Side-chain edits in a nanobody modelled against a rhodanese-related sulfurtransferase

The target is a rhodanese-related sulfurtransferase from Bacillota, possibly one domain of it: MSLDFISSKEVLKYIQQGDSVVIDIRDRKSYREGHIPGALSMPFDDFDENAPVLSGYGTIILCCERGATSLLLGRRLSRKGLRVLSIGGGMEAWRGPVV

The starting nanobody, numbered sequentially along its chain, is: EVQLQESGGGLVQAGGSLRLSCAASGRTSSILEVGWFRQAPGKEREFVAEINWRGGVTYYADSVKGRFTISRDNAKNTVYLQMNSLKPEDTAVYYCAAITRVDPGRRYWGQGTQVTVSS

The two are predicted to dock like this:
């Protein structure tokens, strides 16, 4: 079993290339206080695995606060055929720009 | 890289409606998000609404939820803010701002459009 973690530097590169989306699964208040540029707010507590927006990107990058929740959700989405990466350490470890 | 121009502001009575437009030009294919912000005299600029460009997901400040609607027309590279049930406290200069994938930490701001709501 491999863990599909991605670092802050790599996430920024994916954003700049344009075929990826960051999905922020923290609550909406945390998202509003600061999020990774271009991230969609889709909190874990009401996450819709069938949302059509998820099929519009080559790579989905999940972001939570510390990394564990995004790994669990990432495995569920991967079983549905989506290419999913998780930000190692979540927003706590994020060292790129915040908007 | 990206330039934004707001329009549609004006004077309106409380309870009325306005629709603001934010026309984007330049490298518009790089846009990730467009948001509306506002600044009343003597106050800090505050978030109003945003839309994620490709996914179309919207997000609103609590103070405007249910009254304002953000939307986009990608063919015209334009984002709209429909403002209904306007109140005097909505009086402000309204700015649109874009985030791009080329320089994702930077917001590109328009020049602003004045909205004045009289009681």
């Amino acid at each position: 079993m491999s863990l599909d973690f991605i670092s802050s530097k790599e996430v920024l590169k994916y954003i700049q290339q344009g075929d990826s989306v960051v999905i922020d699964i923290r609550d909406r208040k945390s998202y509003r206080e600061g999020h990774i540029p271009g991230a969609l707010s889709m909190p874990f507590d009401d996450f819709d695995e069938n949302a059509p927006v998820l099929s519009g990107y080559g790579t989905i990058i999940l972001c939570c606060e510390r990394g564990a929740t995004s790994l669990l959700l990432g495995r569920r989405l991967s079983r549905k055929g989506l290419r999913v990466l998780s930000i190692g350490g979540g927003m706590e470890a994020w060292r790129g720009p915040v908007v | 890289e990206v330039q934004l121009q707001e329009s549609g502001g004006g004077l309106v009575q409380a309870g009325g409606s306005l629709r603001l437009s934010c026309a984007a030009s330049g490298r518009t294919s790089s846009i990730l998000e467009v948001g509306w912000f506002r600044q009343a005299p003597g106050k800090e600029r505050e978030f109003v609404a945003e839309i994620n460009w490709r996914g179309g997901v919207t997000y609103y400040a609590d103070s405007v939820k249910g009254r304002f609607t953000i939307s986009r027309d990608n063919a015209k590279n334009t984002v709209y803010l429909q403002m209904n049930s306007l109140k005097p406290e909505d009086t402000a200069v309204y700015y649109c701002a874009a985030i791009t994938r080329v320089d994702p930490g930077r917001r590109y701001w328009g020049q602003g459009t004045q909205v004045t709501v009289s009681s």

All structures and binding effects here are computed rather than measured, and may be mistaken.

The first step makes G55A in the binder's CDR2, and the variant is predicted to bind better than the starting design. Gly55 only grazes the target's Val53 and Tyr57, whereas alanine rests against the target's Leu40. The added methyl group probably covers a little more of this hydrophobic surface. The variant becomes the current lead.

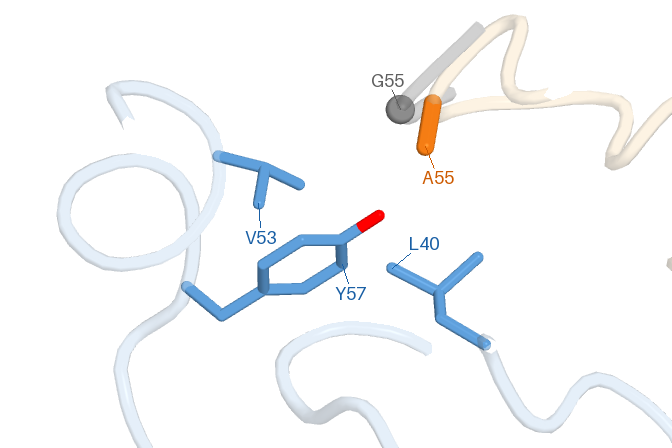
G55A, with the old side chain in gray, the new one in orange and the target's Leu40, Val53 and Tyr57 in blue. Throughout, dashed lines are the polar contacts of just the one model drawn; the text goes by what most predictions agree on, which may be fewer bonds.

With R107Q, in CDR3, the next variant is a far worse predicted binder than the current lead. Arginine and glutamine alike only brush the target's Val99, and the binder's Pro104 even gains a contact with the target's Ile15. The edit removes a positive charge, but the contacts do not explain the result. Arg107 stays.

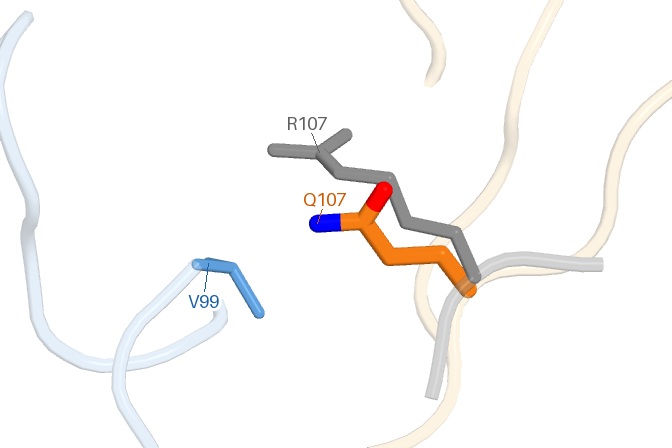
R107Q beside the target's Val99.

The combined effect of L32V, N52F, P104K and G105T on predicted binding is strongly negative. In the current lead, Leu32 of CDR1 lies against the target's Pro37 and Gly38, while Asn52 of CDR2 hydrogen-bonds to the Gly38 backbone and touches Leu40. In CDR3, Pro104 meets the target's Pro37, and Gly105 contributes little contact. The variant cannot be placed reliably on the target, so its contacts are unknown and no single edit can be blamed. All four are dropped.

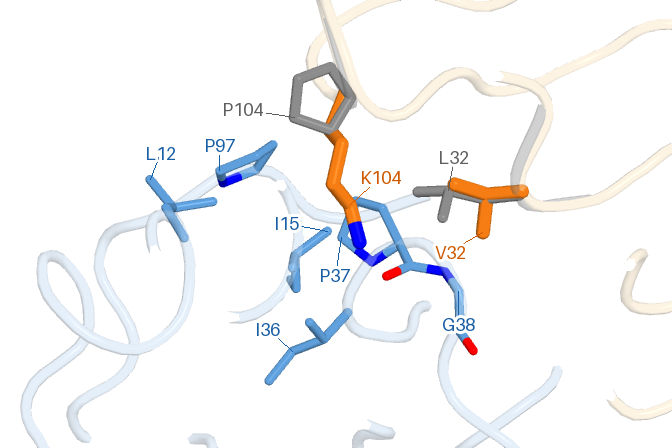
P104K and L32V, laid onto the earlier design's pose, near the target's Leu12, Ile15, Pro37 and Gly38.

According to the prediction, the N52M variant binds about as well as the current lead. Methionine lies against the target's Gly38 and Leu40 but cannot make asparagine's hydrogen bond to the backbone. The binder's Glu33 also loses its bond to the target's His35 and its packing against Gly38, and the binder's Glu50 loses its bond to the target's Tyr31. Nonpolar contact from the flexible side chain may offset these losses, but Asn52 is retained.

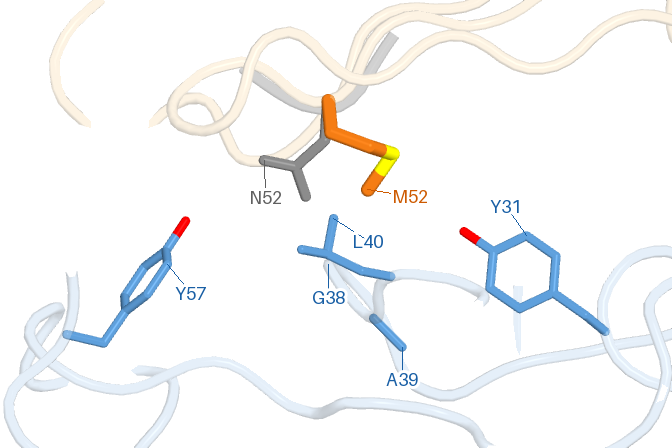
N52M among the target's Tyr31, Gly38, Ala39 and Leu40.

Compared with the current lead, L32F is expected to bind far worse. Phenylalanine keeps leucine's contacts with the target's Pro37 and Gly38 and adds Ile15, while the binder's Arg107 settles against the target's Val99. These gains do not account for the outcome. A rigid ring may simply fit this CDR1 site less well than leucine does, and the edit is discarded.

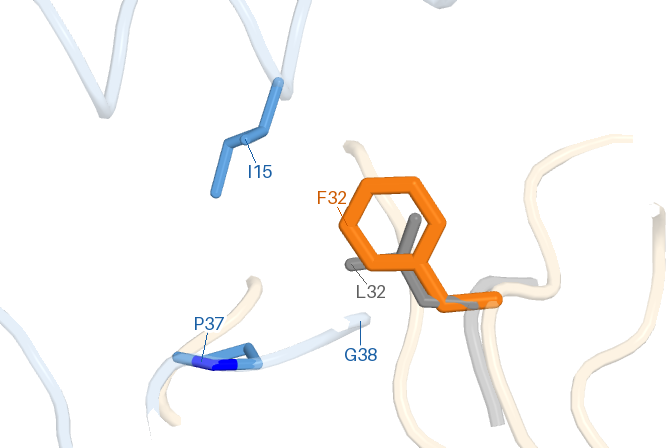
L32F against the target's Ile15, Pro37 and Gly38.

R54L, in CDR2, gives a worse predicted binder than the current lead. Arg54 hydrogen-bonds to the backbone of the target's Gly18 and Gly56 and lies along Tyr57. Leucine makes neither bond and hardly reaches the tyrosine. The site appears to reward a long side chain that can donate hydrogen bonds to backbone carbonyls, and arginine is kept.

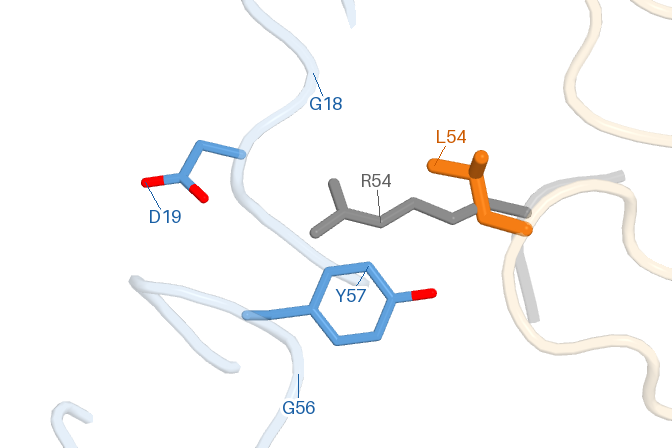
R54L near the target's Gly18, Gly56 and Tyr57.

Together, L32V, R54L, V102W and R107L have a strongly negative effect on computed binding. They shorten the binder's Leu32, remove the hydrogen-bonding group of Arg54, and replace two CDR3 residues, Val102 and Arg107, that only skim the target's Gln16 and Val99 respectively. No dependable binding position emerges. R54L is unfavorable alone and may contribute, but the shares cannot be separated, and the current lead stands.

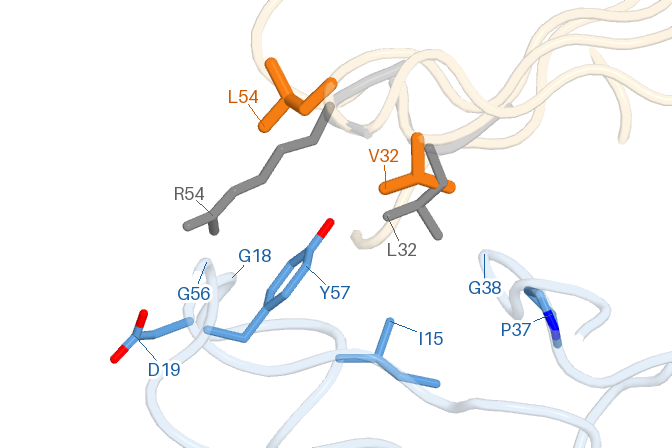
R54L and L32V, laid onto the earlier design's pose, with the target's Gly18, Pro37, Gly38, Gly56 and Tyr57.

The variant carrying A55E, Y59S, P104F and G105A is predicted to bind better than the current lead. In CDR2, Glu55 keeps alanine's contact with the target's Leu40, extends to Val53 and Tyr57, and hydrogen-bonds to that tyrosine. Ser59 exchanges Tyr59's contact with the target's Arg28 for a hydrogen bond to Arg32. In CDR3, where Pro104 meets only the target's Pro37, Phe104 spreads across Leu12, Ile15, Gln16, Pro37 and Pro97. Ala105 makes no lasting contact.

Nearby, the binder's Asn52 gains a bond to the backbone of the target's Ala39, and the binder's Arg54 trades its bond to Gly18 for one to Tyr57. An aromatic ring on a largely nonpolar patch and a richer hydrogen-bond network are both plausible sources of the gain, though this step isolates neither. All four edits pass into the current lead.

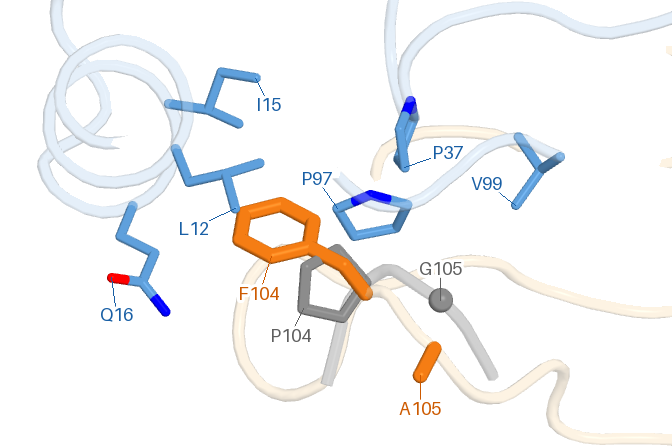
P104F and G105A with the target's Leu12, Ile15, Gln16, Pro37, Pro97 and Val99.

Relative to the current lead, E55F is predicted to bind far worse. Phenylalanine touches the target's Val53, Gly56 and Tyr57, but gives up glutamate's contact with Leu40 and its hydrogen bond to Tyr57. Although the binder's Ala105 now meets the target's Pro97, Asn52 loses both its bonds to the target backbone and Glu33 loses its packing against the target's Gly38. The ring seems to unsettle its neighbors in a way that alanine and glutamate do not. Glu55 remains.

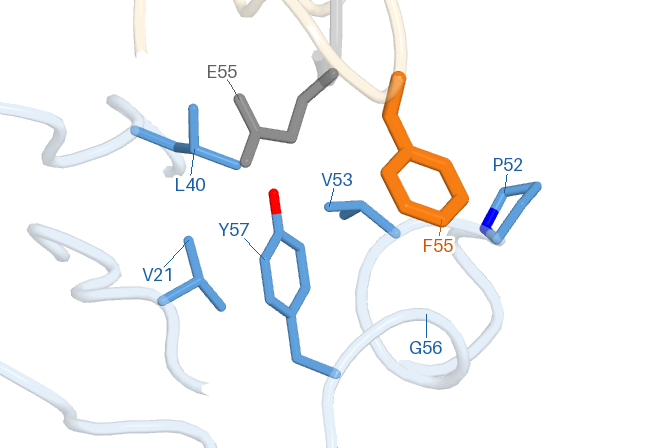
E55F among the target's Leu40, Val53, Gly56 and Tyr57.

The N52L variant is a much poorer predicted binder than the current lead. Leucine still touches the target's Leu40 but cannot bond to the backbone of Gly38 and Ala39, and the binder's Glu55 loses its packing against the target's Val53 and Tyr57. Methionine is tolerated here in an earlier design, so lost polarity may not be the whole cause. Leucine's branched shape may fit less well, or asparagine may matter more now that it makes the additional bond. The edit is not kept.

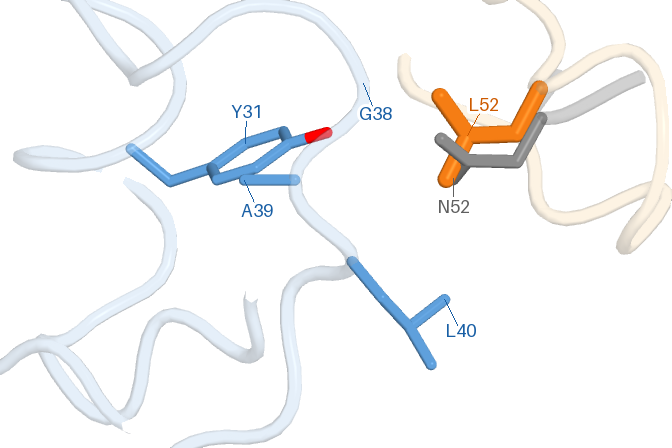
N52L beside the target's Gly38, Ala39 and Leu40.

The effect of L32G on predicted binding is strongly negative. In the current lead, Leu32 touches the target's Ile15 and Gly38. Glycine holds no stable contact, and the binder's Arg101 also slips from the target's Gln16. Removing the side chain probably leaves a hydrophobic gap and may loosen CDR1, so leucine stays.

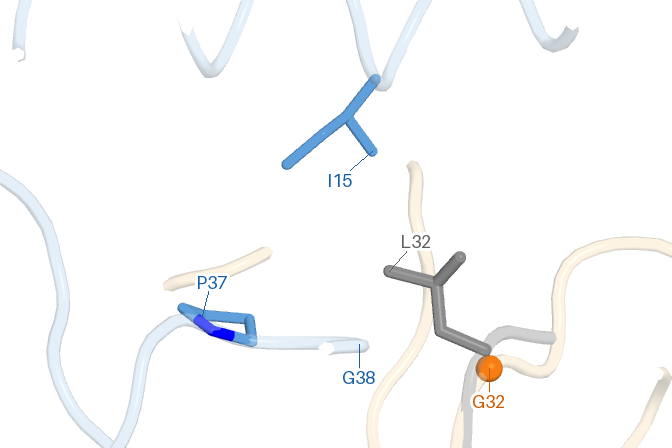
L32G facing the target's Ile15, Pro37 and Gly38.

By the prediction, the L32W variant binds far worse than the current lead. Tryptophan reaches the target's Ile15, Pro37 and Gly38, but the binder's Asn52 loses its bond to the Gly38 backbone and Phe104 loses contact with Ile15. The large ring may crowd these neighbors. With phenylalanine and glycine also disfavored, the position appears to need something close to leucine in size and shape, and the edit is set aside.

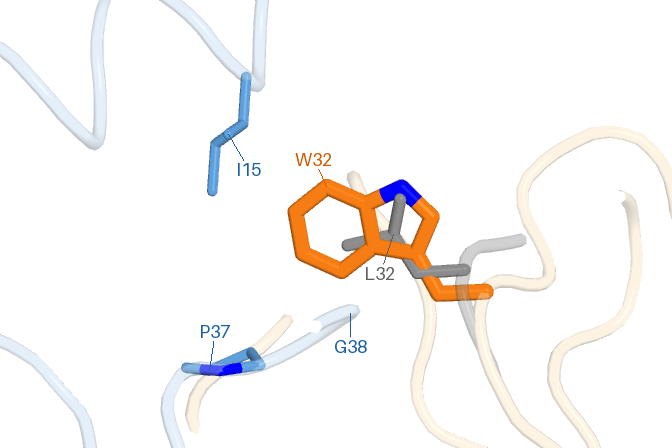
L32W against the target's Ile15, Pro37 and Gly38.

Against the current lead, R101H in CDR3 is expected to bind better. Arg101 only leans on the target's Gln16, whereas His101 keeps that contact and adds a backbone hydrogen bond with the same residue. The binder's Arg54 also recovers its bond to the backbone of the target's Gly18. The more compact side chain may let the loop sit more favorably against this target helix. The variant becomes the current lead.

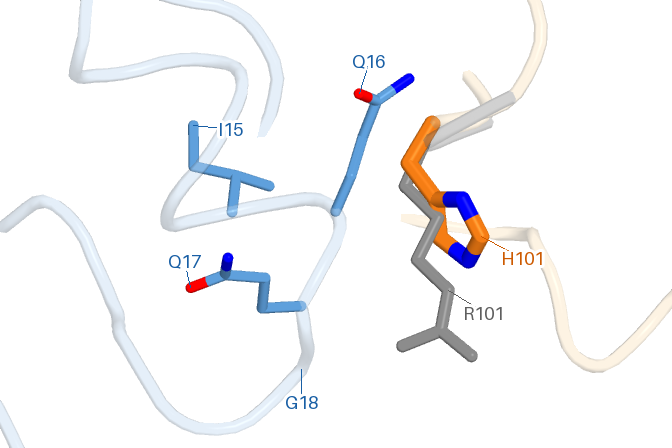
R101H beside the target's Ile15, Gln16, Gln17 and Gly18.

E55G, H101D, F104P and A105S together yield a far worse predicted binder than the current lead. Gly55 loses contact with the target's Leu40 and the bond to Tyr57, and Asp101 only grazes the target's Gln16. Pro104 keeps just the target's Pro37 from the patch that phenylalanine covers. Ser105 gains contact with the target's Pro97, but the binder's Arg54 loses its bond to Tyr57. The decline is consistent with thinning the interface in several places, without singling out one, and none of the edits is carried forward.

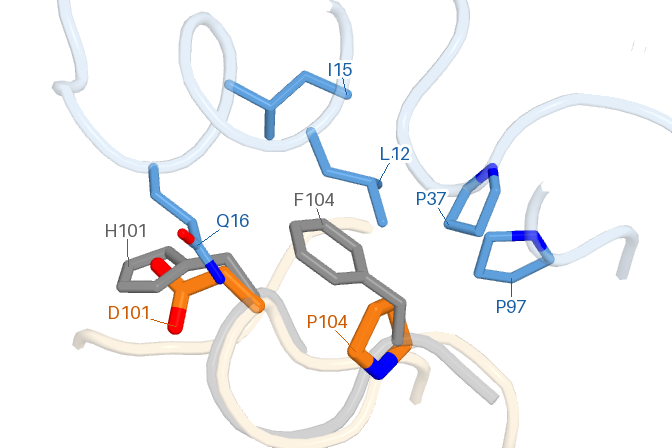
F104P and H101D with the target's Leu12, Ile15, Gln16, Pro37 and Pro97.

The joint effect of L32V, N52W, R54L and V57W on computed binding is strongly negative. These edits shorten the binder's Leu32, remove the side-chain hydrogen bonds of Asn52 and Arg54, and place tryptophans at two CDR2 positions that touch the target's Leu40. The prediction finds no trustworthy arrangement of the complex, so crowding and lost bonds remain only possible causes. The current lead is unchanged.

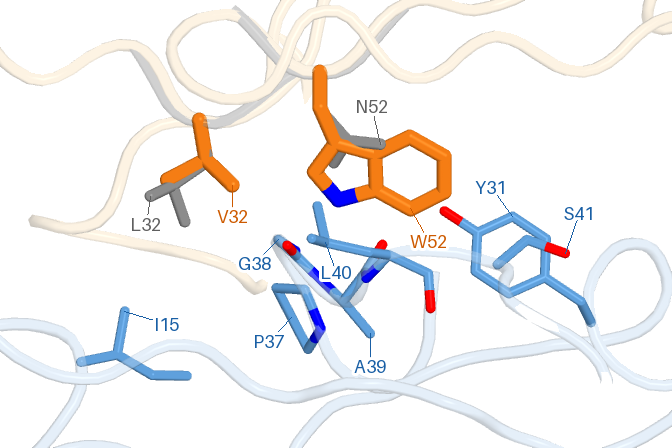
N52W and L32V, laid onto the earlier design's pose, near the target's Ile15, Pro37, Gly38, Ala39 and Leu40.

According to the prediction, the E33P variant binds far worse than the current lead. Glu33, in CDR1, hydrogen-bonds to the target's His35 and to the Gly38 backbone, and lies against both residues. With proline, the binder can no longer be positioned with any certainty. Proline lacks both a carboxylate and a backbone NH and restricts the chain, so lost bonds, altered loop shape or both could be responsible. Glu33 is retained.

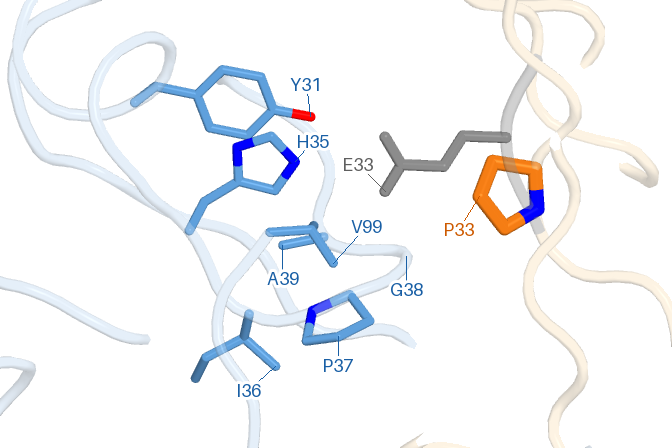
E33P near the target's His35, Pro37 and Gly38.

The best design overall is therefore the R101H variant, which differs from the start by G55E, Y59S, R101H, P104F and G105A. Its interface is modelled with confidence, and it is predicted to bind far better than the starting nanobody.

Its sequence is: EVQLQESGGGLVQAGGSLRLSCAASGRTSSILEVGWFRQAPGKEREFVAEINWREGVTSYADSVKGRFTISRDNAKNTVYLQMNSLKPEDTAVYYCAAITHVDFARRYWGQGTQVTVSS

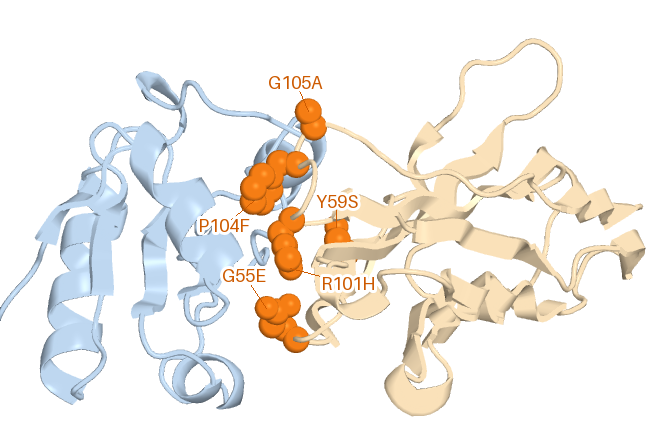
The final complex, with the target in pale blue, the binder in pale orange and the side chains that differ from the start as orange spheres.

The predictions favor a binder that grips the target's loop from His35 to Leu40 with closely fitted side chains. They favor leucine at binder position 32, against the target's Ile15, Pro37 and Gly38, and glutamate at 33, bonded to His35 and Gly38. Asparagine at 52 suits the target backbone at Gly38 and Ala39, although methionine is tolerated in an earlier design. Around the target's Tyr57, they favor a long hydrogen-bond donor, arginine, at binder position 54, and a side chain at 55 that reaches Leu40, as alanine and glutamate do.

In CDR3, the predictions favor histidine at 101 beside the target's Gln16. They also favor designs with phenylalanine at 104 over the target's Leu12, Ile15, Pro37 and Pro97, though that edit is never tested alone. Arg107 is preferred to glutamine despite lying near the like-charged Arg32 of the target. The binder's Phe47 and Glu50, which engage that arginine, and Ile99, against the target's Pro37 and Val99, support the modelled interface but are never varied.

The predictions disfavor aromatic rings or glycine at binder position 32, proline at 33, leucine at 52 or 54, and phenylalanine at 55. On this target, added hydrophobic bulk appears useful only where it fits without displacing the neighboring hydrogen bonds.